# Recognizing a strand surface and chain end on a THEM4 thioesterase

A binder at this site had to cover two unlike surfaces at once. One was a stretch of β-strands, where small and aliphatic residues lay beside long, positively charged side chains. The other was the end of the target's chain, where a proline and a tryptophan offered nonpolar rings amid polar groups. The target was a bacterial acyl-coenzyme A thioesterase, THEM4, and the binder was a helical miniprotein of 63 residues.

Target sequence: MSEQKAIQDQIPGNHCFGCGPENERGLRIKSYWDGEDKTRCEFLPLPHHNAGPQQYLNGGIIATVIDCHTVCTAIADAYRQAGRDPGTGDKIWYATGKLEVNYRAPAAIDKPVILEATIIERSNRKTLLHCTLYSSGRVCATAEVVAVRVPDNW

Starting binder: NDDELFSRVKDLAEAIAEKLGDPDIARAVYHSYLSNVAEQDEDETDDELYARILRRNGLAEYL

Here is the predicted structure of the unmutated complex.
């Protein structure tokens, strides 16, 4: 069995609602490399993450997990491109510049969702990613995300 | 990865904020930087991006 650490668990000081391991009241998603330019996250919703119809996952939660998974992927990628393990040395951080989500089908509240992110382009300032969110093998959302590197002198 | 563009934006925003006694001007410019960088494509130069950031923050007079 793989003992691969989640990307989020390697970077200290993250209190994000979506992905911060140190936010006890957050979603605490975990992301893993799943190919050269691909990452995967499995998220199991809790009953209070519901949409108006209680059997479905809230669209805002879907957006949150997509956002955090893709931005964490960009951060991990930047560490890797620098030849560094995540969280080592000078901090590398990214923030969301653009999040575009297209909702294709509802996701059941009582099933896990699987996110697959792919790095499409990377540059000195930003990373373009696509993400697909699946529930029970069905595409429920697709997204385009631009993660922007936070400048060192911010 | 040289942040020359951000340094230009930061220096001007801070100078304007000081001149007007309004630190919120600099903060607004900083926050808009990330979204404006996200929108840049291969056809937009850094000078054009700088101008766009200033215009979107109501600072076109400083171009």
């Amino acid at each position: 069995m793989s003992e691969q650490k989640a990307i989020q668990d390697q970077i200290p000081g993250n209190h994000c609602f979506g992905c911060g391991p140190e936010n006890e009241r957050g979603l605490r998603i975990k992301s893993y490399w799943d190919g050269e330019d691909k990452t995967r996250c499995e998220f199991l919703p809790l009953p209070h993450h519901n949409a108006g119809p209680q059997q479905y996952l809230n669209g805002g939660i879907i957006a949150t997990v997509i956002d955090c998974h893709t931005v964490c992927t960009a951060i991990a990628d930047a560490y890797r491109q620098a030849g560094r393990d995540p969280g080592t040395g000078d901090k590398i951080w990214y923030a969301t510049g653009k999040l575009e989500v297209n909702y294709r089908a509802p996701a059941a509240i009582d099933k896990p969702v699987i996110l697959e992110a792919t790095i499409i382009e990377r540059s000195n300032r930003k990373t373009l990613l696509h993400c697909t969110l699946y529930s029970s093998g069905r595409v429920c959302a697709t997204a385009e995300v631009v993660a922007v590197r936070v400048p060192d002198n911010w | 990865n040289d942040d020359e563009l951000f340094s230009r934006v930061k220096d001007l925003a801070e100078a304007i904020a000081e001149k007007l006694g309004d630190p919120d001007i600099a903060r607004a410019v900083y926050h808009s930087y990330l979204s404006n960088v996200a929108e840049q494509d291969e056809d937009e130069t850094d000078d054009e991006l700088y101008a766009r950031i200033l215009r979107r923050n109501g600072l076109a007079e400083y171009l």

Every structure and outcome described here was computed, and none was measured in an assay.

In the starting model, the binder's first helix met the target's tail, P151 to W154, through F6 and S7. Its second helix ran from the target's W154 to the strands around G97, K126, V146 and V148, while binder residues Q40 and D46 made polar contacts with the target's R125. Each mutant carried one swap in the running best, and the swap was kept only if the mutant ranked higher.

## K to N at position 10

The binder's K10, in the first helix, only grazed the target's N153. Swapping it for asparagine left the ranking essentially unchanged. N10 made no lasting contact. Elsewhere, the binder's L34 gained the target's A95, while F6 lost N153 and Y33 lost P151 and W154, with no evident net effect.

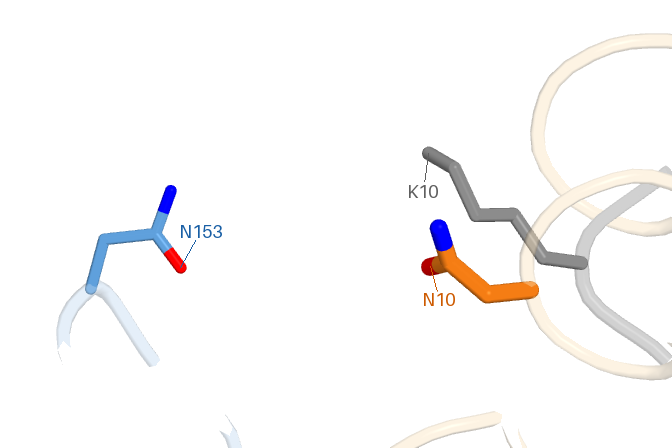
K to N at position 10 near the target's N153, with the old side chain gray, the new one orange and target residues blue. Dashes in these pictures mark polar contacts in a single prediction; the discussion ignores those that don't recur across predictions.

## N to P at position 1

N1, at the binder's amino terminus, had no stable contact with the target. Proline made no appreciable difference to predicted affinity. It merely brushed the target's R149 and D152, probably too lightly to matter.

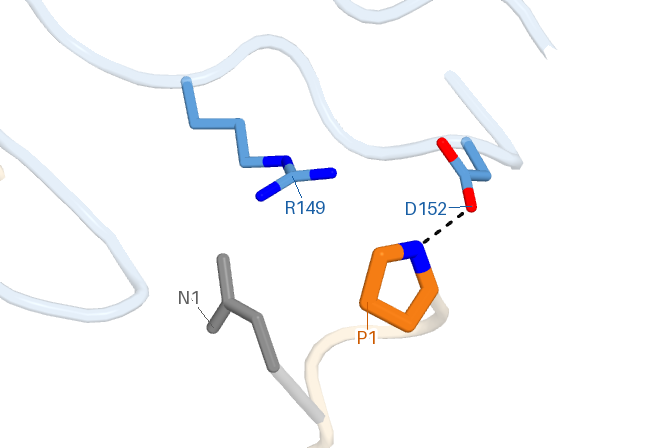
N to P at position 1 near the target's R149 and D152, with the old binder laid onto the new pose.

## F to Y at position 6

From the first helix, F6 lay against the target's P151, N153 and W154. The tyrosine mutant ranked level with the running best. Y6 kept only P151, the binder's Y33 lost P151 and W154, and L34 picked up A95. A ring against the proline may have been enough to preserve this position's role.

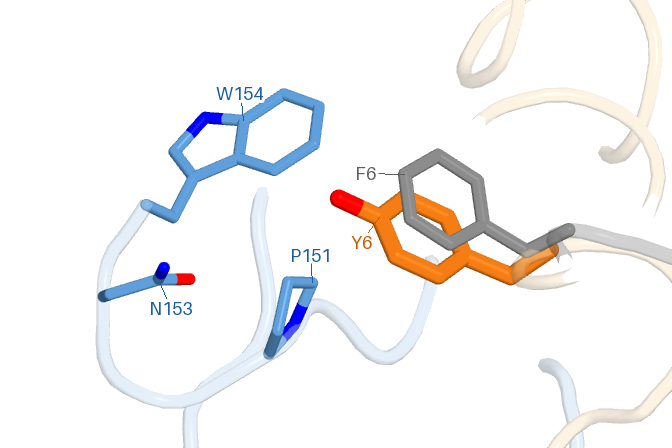
F to Y at position 6 with the target's P151, N153 and W154.

## Y to I at position 30

Y30, in the second helix, rested on the target's W154. The isoleucine swap brought a predicted gain, and this mutant became the running best. I30 still touched W154, so a compact hydrocarbon may simply have fitted the indole better than a long phenol did. The binder's L34 also gained A95, but that contact had already appeared in mutants that ranked no higher.

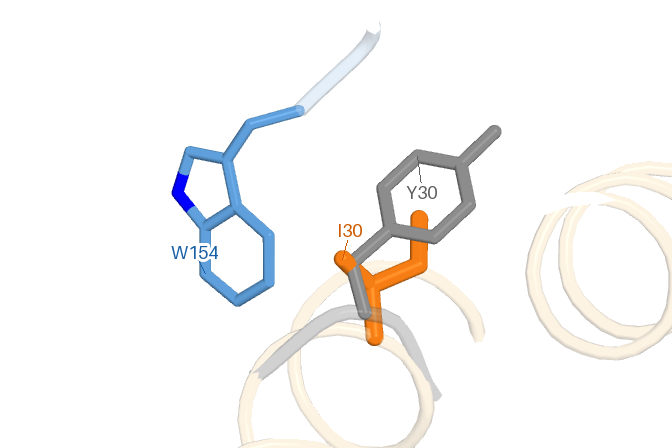
Y to I at position 30 beside the target's W154.

## A to E at position 38

A38, near the end of the second helix, sat against the target's G97 and V146 and made a backbone hydrogen bond to K126. With glutamate there, the mutant ranked far lower, and no reliable binding pose emerged. Glycine has no side chain and lets a helix approach a strand closely, so the likely problem was a long, charged group in a space suited to a methyl.

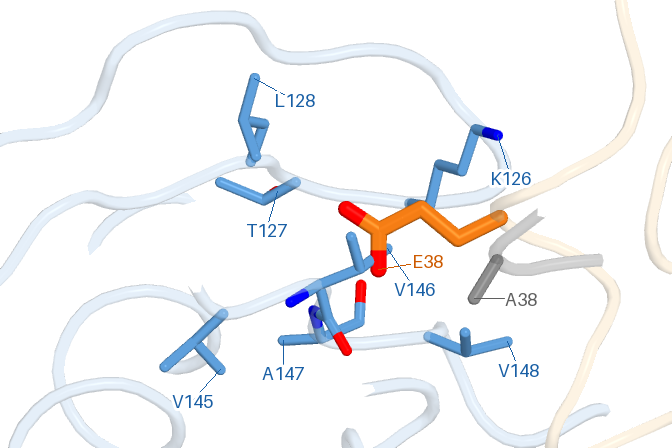
A to E at position 38, laid onto the earlier design's pose, among target residues including K126, V146 and V148.

## Y to W at position 33

In the running best, Y33 of the second helix touched the target's V148. The tryptophan mutant outperformed it in silico by a wide margin and became the new running best, carrying I30 along. W33 lay against the target's R125, P151 and W154. Its broad indole probably tied the arginine to the tail, since aromatic faces pair well with arginine, proline and other rings.

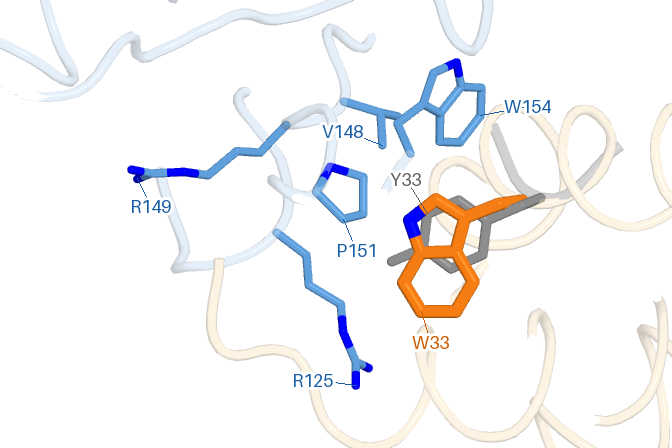
Y to W at position 33 with the target's R125, V148, R149, P151 and W154.

## Y to F at position 50

Y50, in the third helix, made no persistent contact with the target. Predicted affinity was lower with phenylalanine, and Y50 stayed. F50 was equally out of reach, so the contacts did not explain the loss. The hydroxyl may have served the binder's own fold.

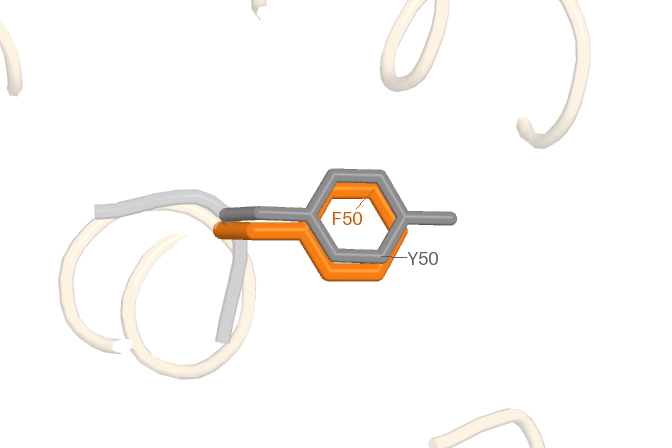
Y to F at position 50, with no target residue close enough to draw.

## I to Y at position 30

I30 leaned on the target's W154, and this swap restored the original tyrosine, now alongside W33. The modelled interface deteriorated, so isoleucine was retained. Y30 hardly reached W154. Isoleucine had thus been favored with either tyrosine or tryptophan at position 33, consistent with a better fit to the target's indole.

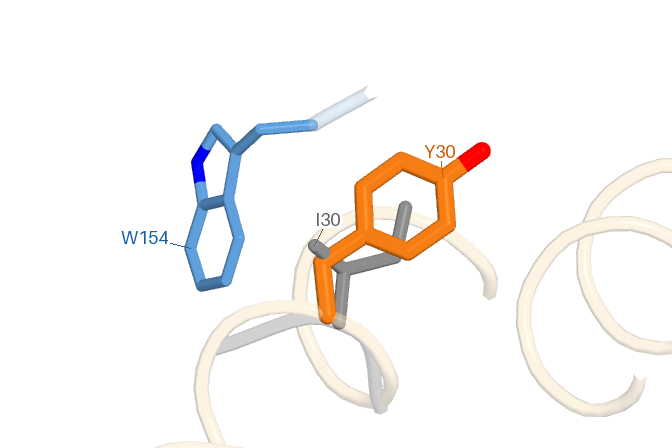
I to Y at position 30 next to the target's W154.

## P to V at position 23

P23 stood at the beginning of the second helix, clear of the target. Valine produced neither a predicted gain nor a loss. It too stayed off the interface, and the helix apparently did not need a proline at its start.

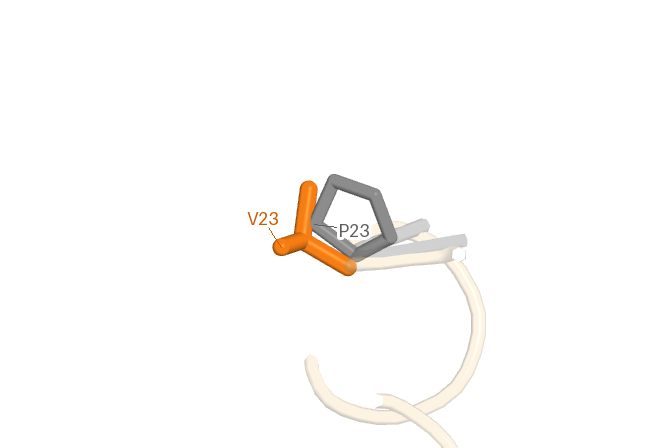
P to V at position 23, with no target residue near enough to show.

## D to N at position 22

D22, in the loop between the first two helices, had no steady partner on the target. The asparagine mutant ranked about the same. N22 found no partner either, suggesting that this remote negative charge mattered little.

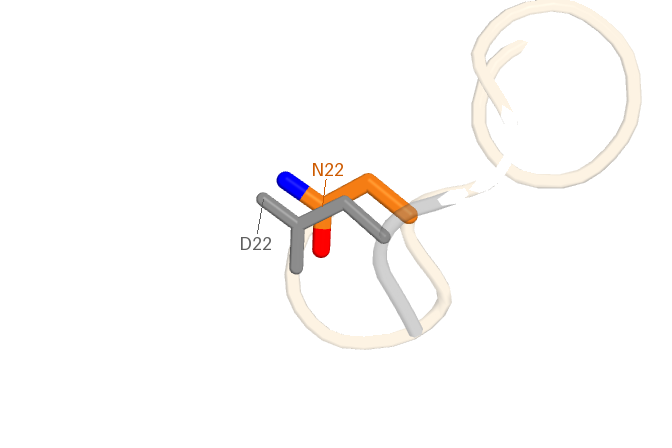
D to N at position 22, with no target residue in drawing range.

## K to E at position 19

K19, late in the first helix, also lay away from the target. Reversing its charge caused a large predicted loss and left no trustworthy pose. No direct contact accounted for this. One possibility was that another acid, at the negative end of the helix dipole, unsettled an already acidic binder.

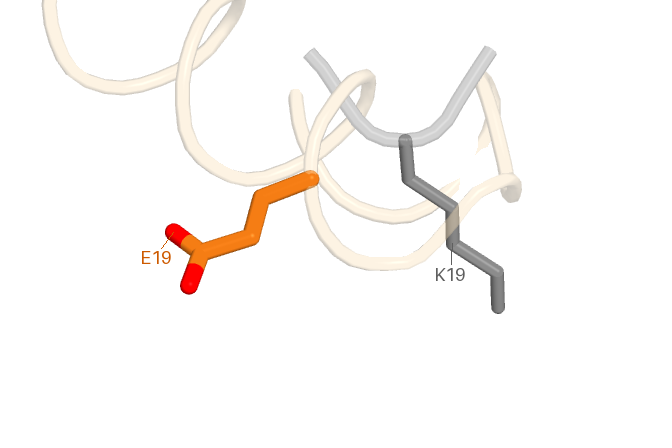
K to E at position 19, laid onto the earlier design's pose, with no target residue close enough to draw.

## A to N at position 38

A38 still nestled against the target's G97 and V146, its backbone bonded to K126. The asparagine mutant underperformed badly in silico. N38 kept G97 and the K126 bond but lost V146. Farther off, the binder's I30 gained a backbone hydrogen bond to W154, while N1 lost its bond to D152, S7 its bond to N153, and W33 its contact with W154. Together with the glutamate result, this suggested that a larger, polar side chain disturbed the seating of the whole binder, even without a charge.

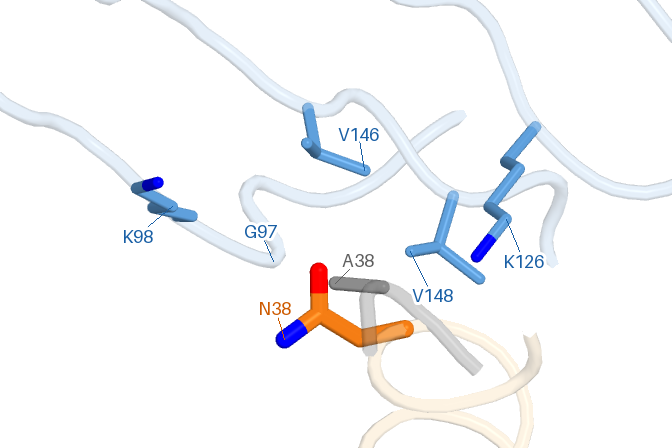
A to N at position 38 with the target's G97, K98, K126, V146 and V148.

## W to F at position 33

W33 spanned the target's R125, P151 and W154. Predicted affinity was much lower with phenylalanine. F33 held on to P151 and W154 but no longer reached R125. Tyrosine had not touched the arginine either, which supported the inference that this position needed the larger indole to engage both regions.

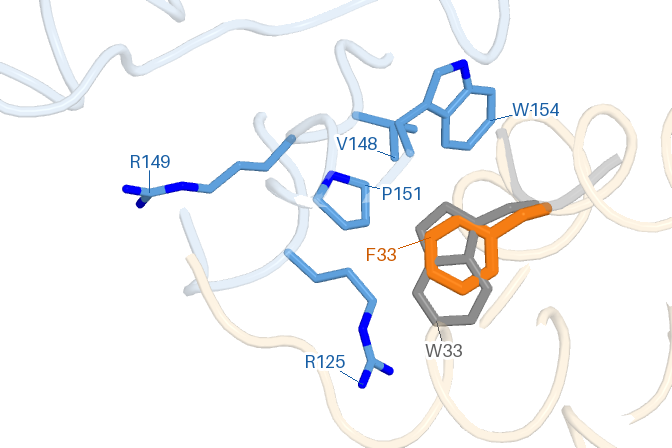
W to F at position 33 amid the target's R125, V148, R149, P151 and W154.

## N to A at position 1

In the running best, N1 now made a backbone hydrogen bond to the target's D152. With alanine, the ranking held steady. A1 had no lasting contact, so this bond at an exposed chain end was probably worth little.

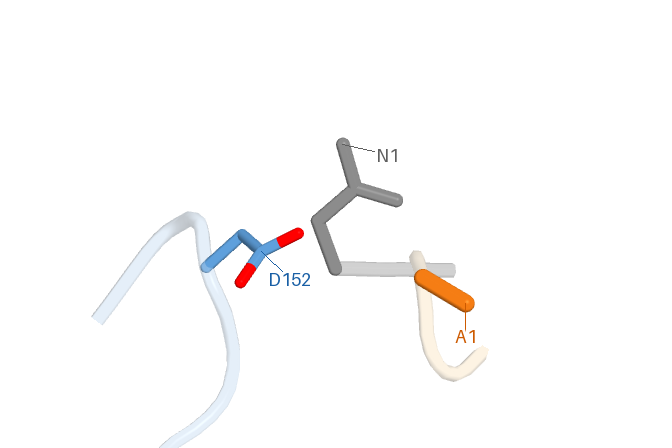
N to A at position 1 near the target's D152.

## F to I at position 6

F6 covered the target's P151, N153 and W154. On the swap to isoleucine, the modelled interface deteriorated sharply, and the binder could not be placed with confidence. Since tyrosine had been tolerated in the starting design, the position seemed to need a flat aromatic ring, which a shorter, branched side chain could not replace.

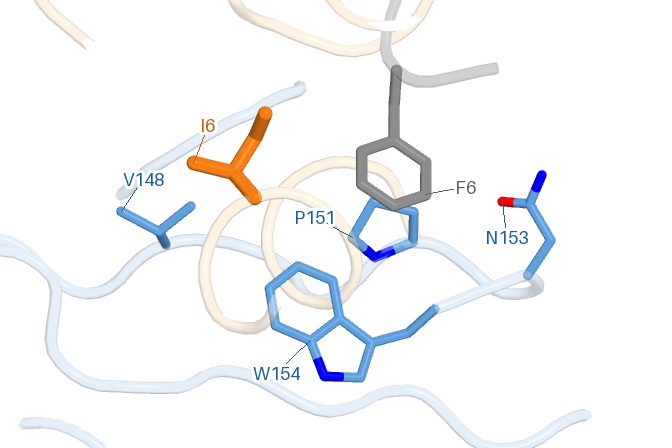
F to I at position 6, laid onto the earlier design's pose, with the target's V148, P151, N153 and W154.

## Q to A at position 40

Q40, in the loop after the second helix, hydrogen-bonded to the target's R125 and, through a backbone bond, to K126. Trimming it to alanine had no clear effect on predicted affinity. A40 kept the K126 bond and gave up R125. That bond may have been dispensable because the arginine had other partners, including the binder's D46.

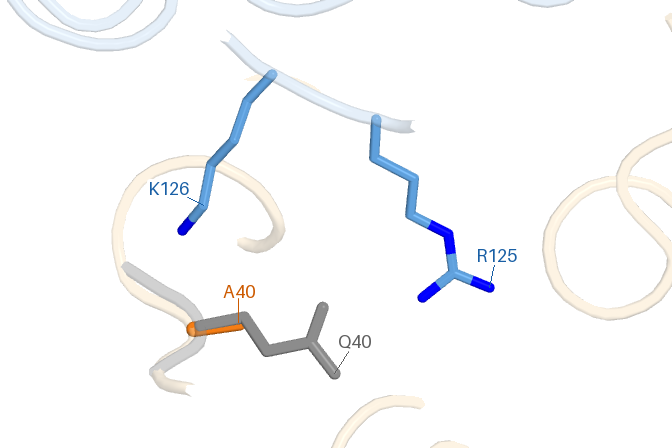
Q to A at position 40 with the target's R125 and K126.

## S to L at position 7

S7, in the first helix, formed a hydrogen bond with the target's N153. The leucine mutant ranked far below the running best and yielded no dependable pose. Leucine cannot hydrogen-bond through its side chain and may also have crowded the tail, though this single swap could not separate the two effects.

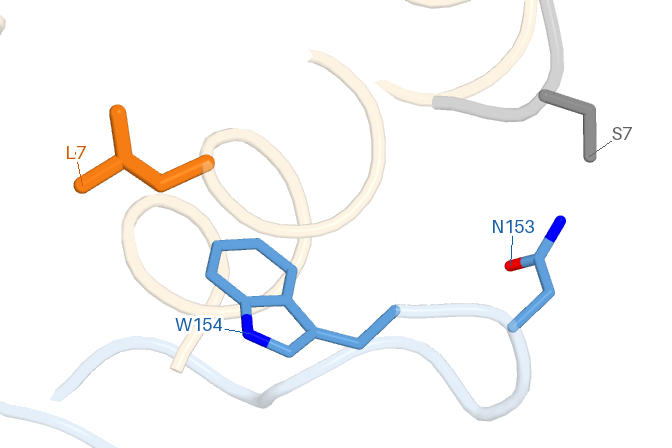
S to L at position 7, laid onto the earlier design's pose, beside the target's N153 and W154.

## N to S at position 1

N1 had its backbone hydrogen bond to the target's D152. Serine performed comparably in silico and was not adopted. S1 kept the bond, and like proline and alanine it suggested that this side chain hardly mattered.

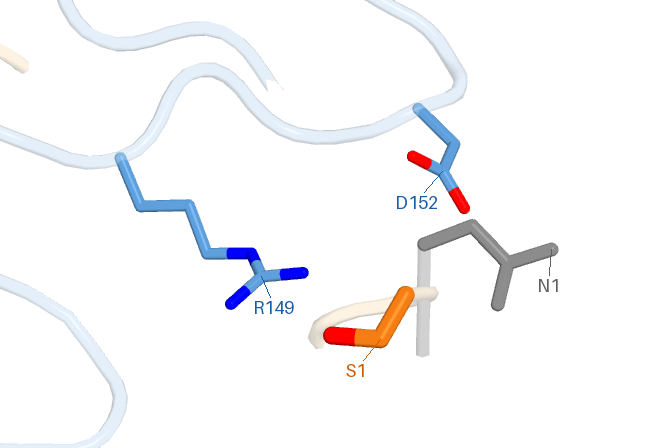
N to S at position 1 near the target's R149 and D152.

## The resulting design

The best design overall carried two swaps, Y to I at position 30 and Y to W at position 33. It ranked far higher than the start, with a confidently predicted interface.

Final binder: NDDELFSRVKDLAEAIAEKLGDPDIARAVIHSWLSNVAEQDEDETDDELYARILRRNGLAEYL

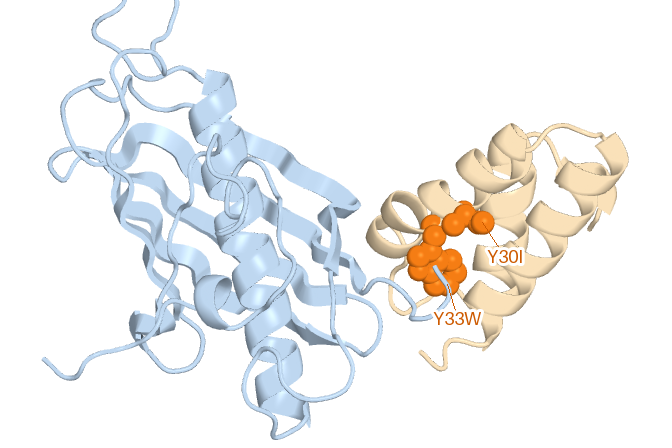
The final complex, with the target pale blue, the binder pale orange and the side chains that differ from the start as orange spheres.

## What the target asks of a binder

At the target's tail, the predictions favored an aromatic ring at binder position 6, serine at 7 to bond with N153, and isoleucine over tyrosine at 30 against W154. At 33 they strongly favored tryptophan, which linked R125 to P151 and W154. On the strands they favored alanine at 38, close against G97 and V146.

In the final model, the binder's L34 and V37 added nonpolar contact around V148, and D3 and D46 formed salt bridges with R125, though none of these was varied. The side chains at 1, 22, 23 and 40 tolerated the swaps tried.

The predictions argued against larger polar residues at 38, smaller rings at 33, a branched aliphatic residue at 6 and a bulky nonpolar one at 7. They also favored keeping K19 and Y50, although neither touched the target.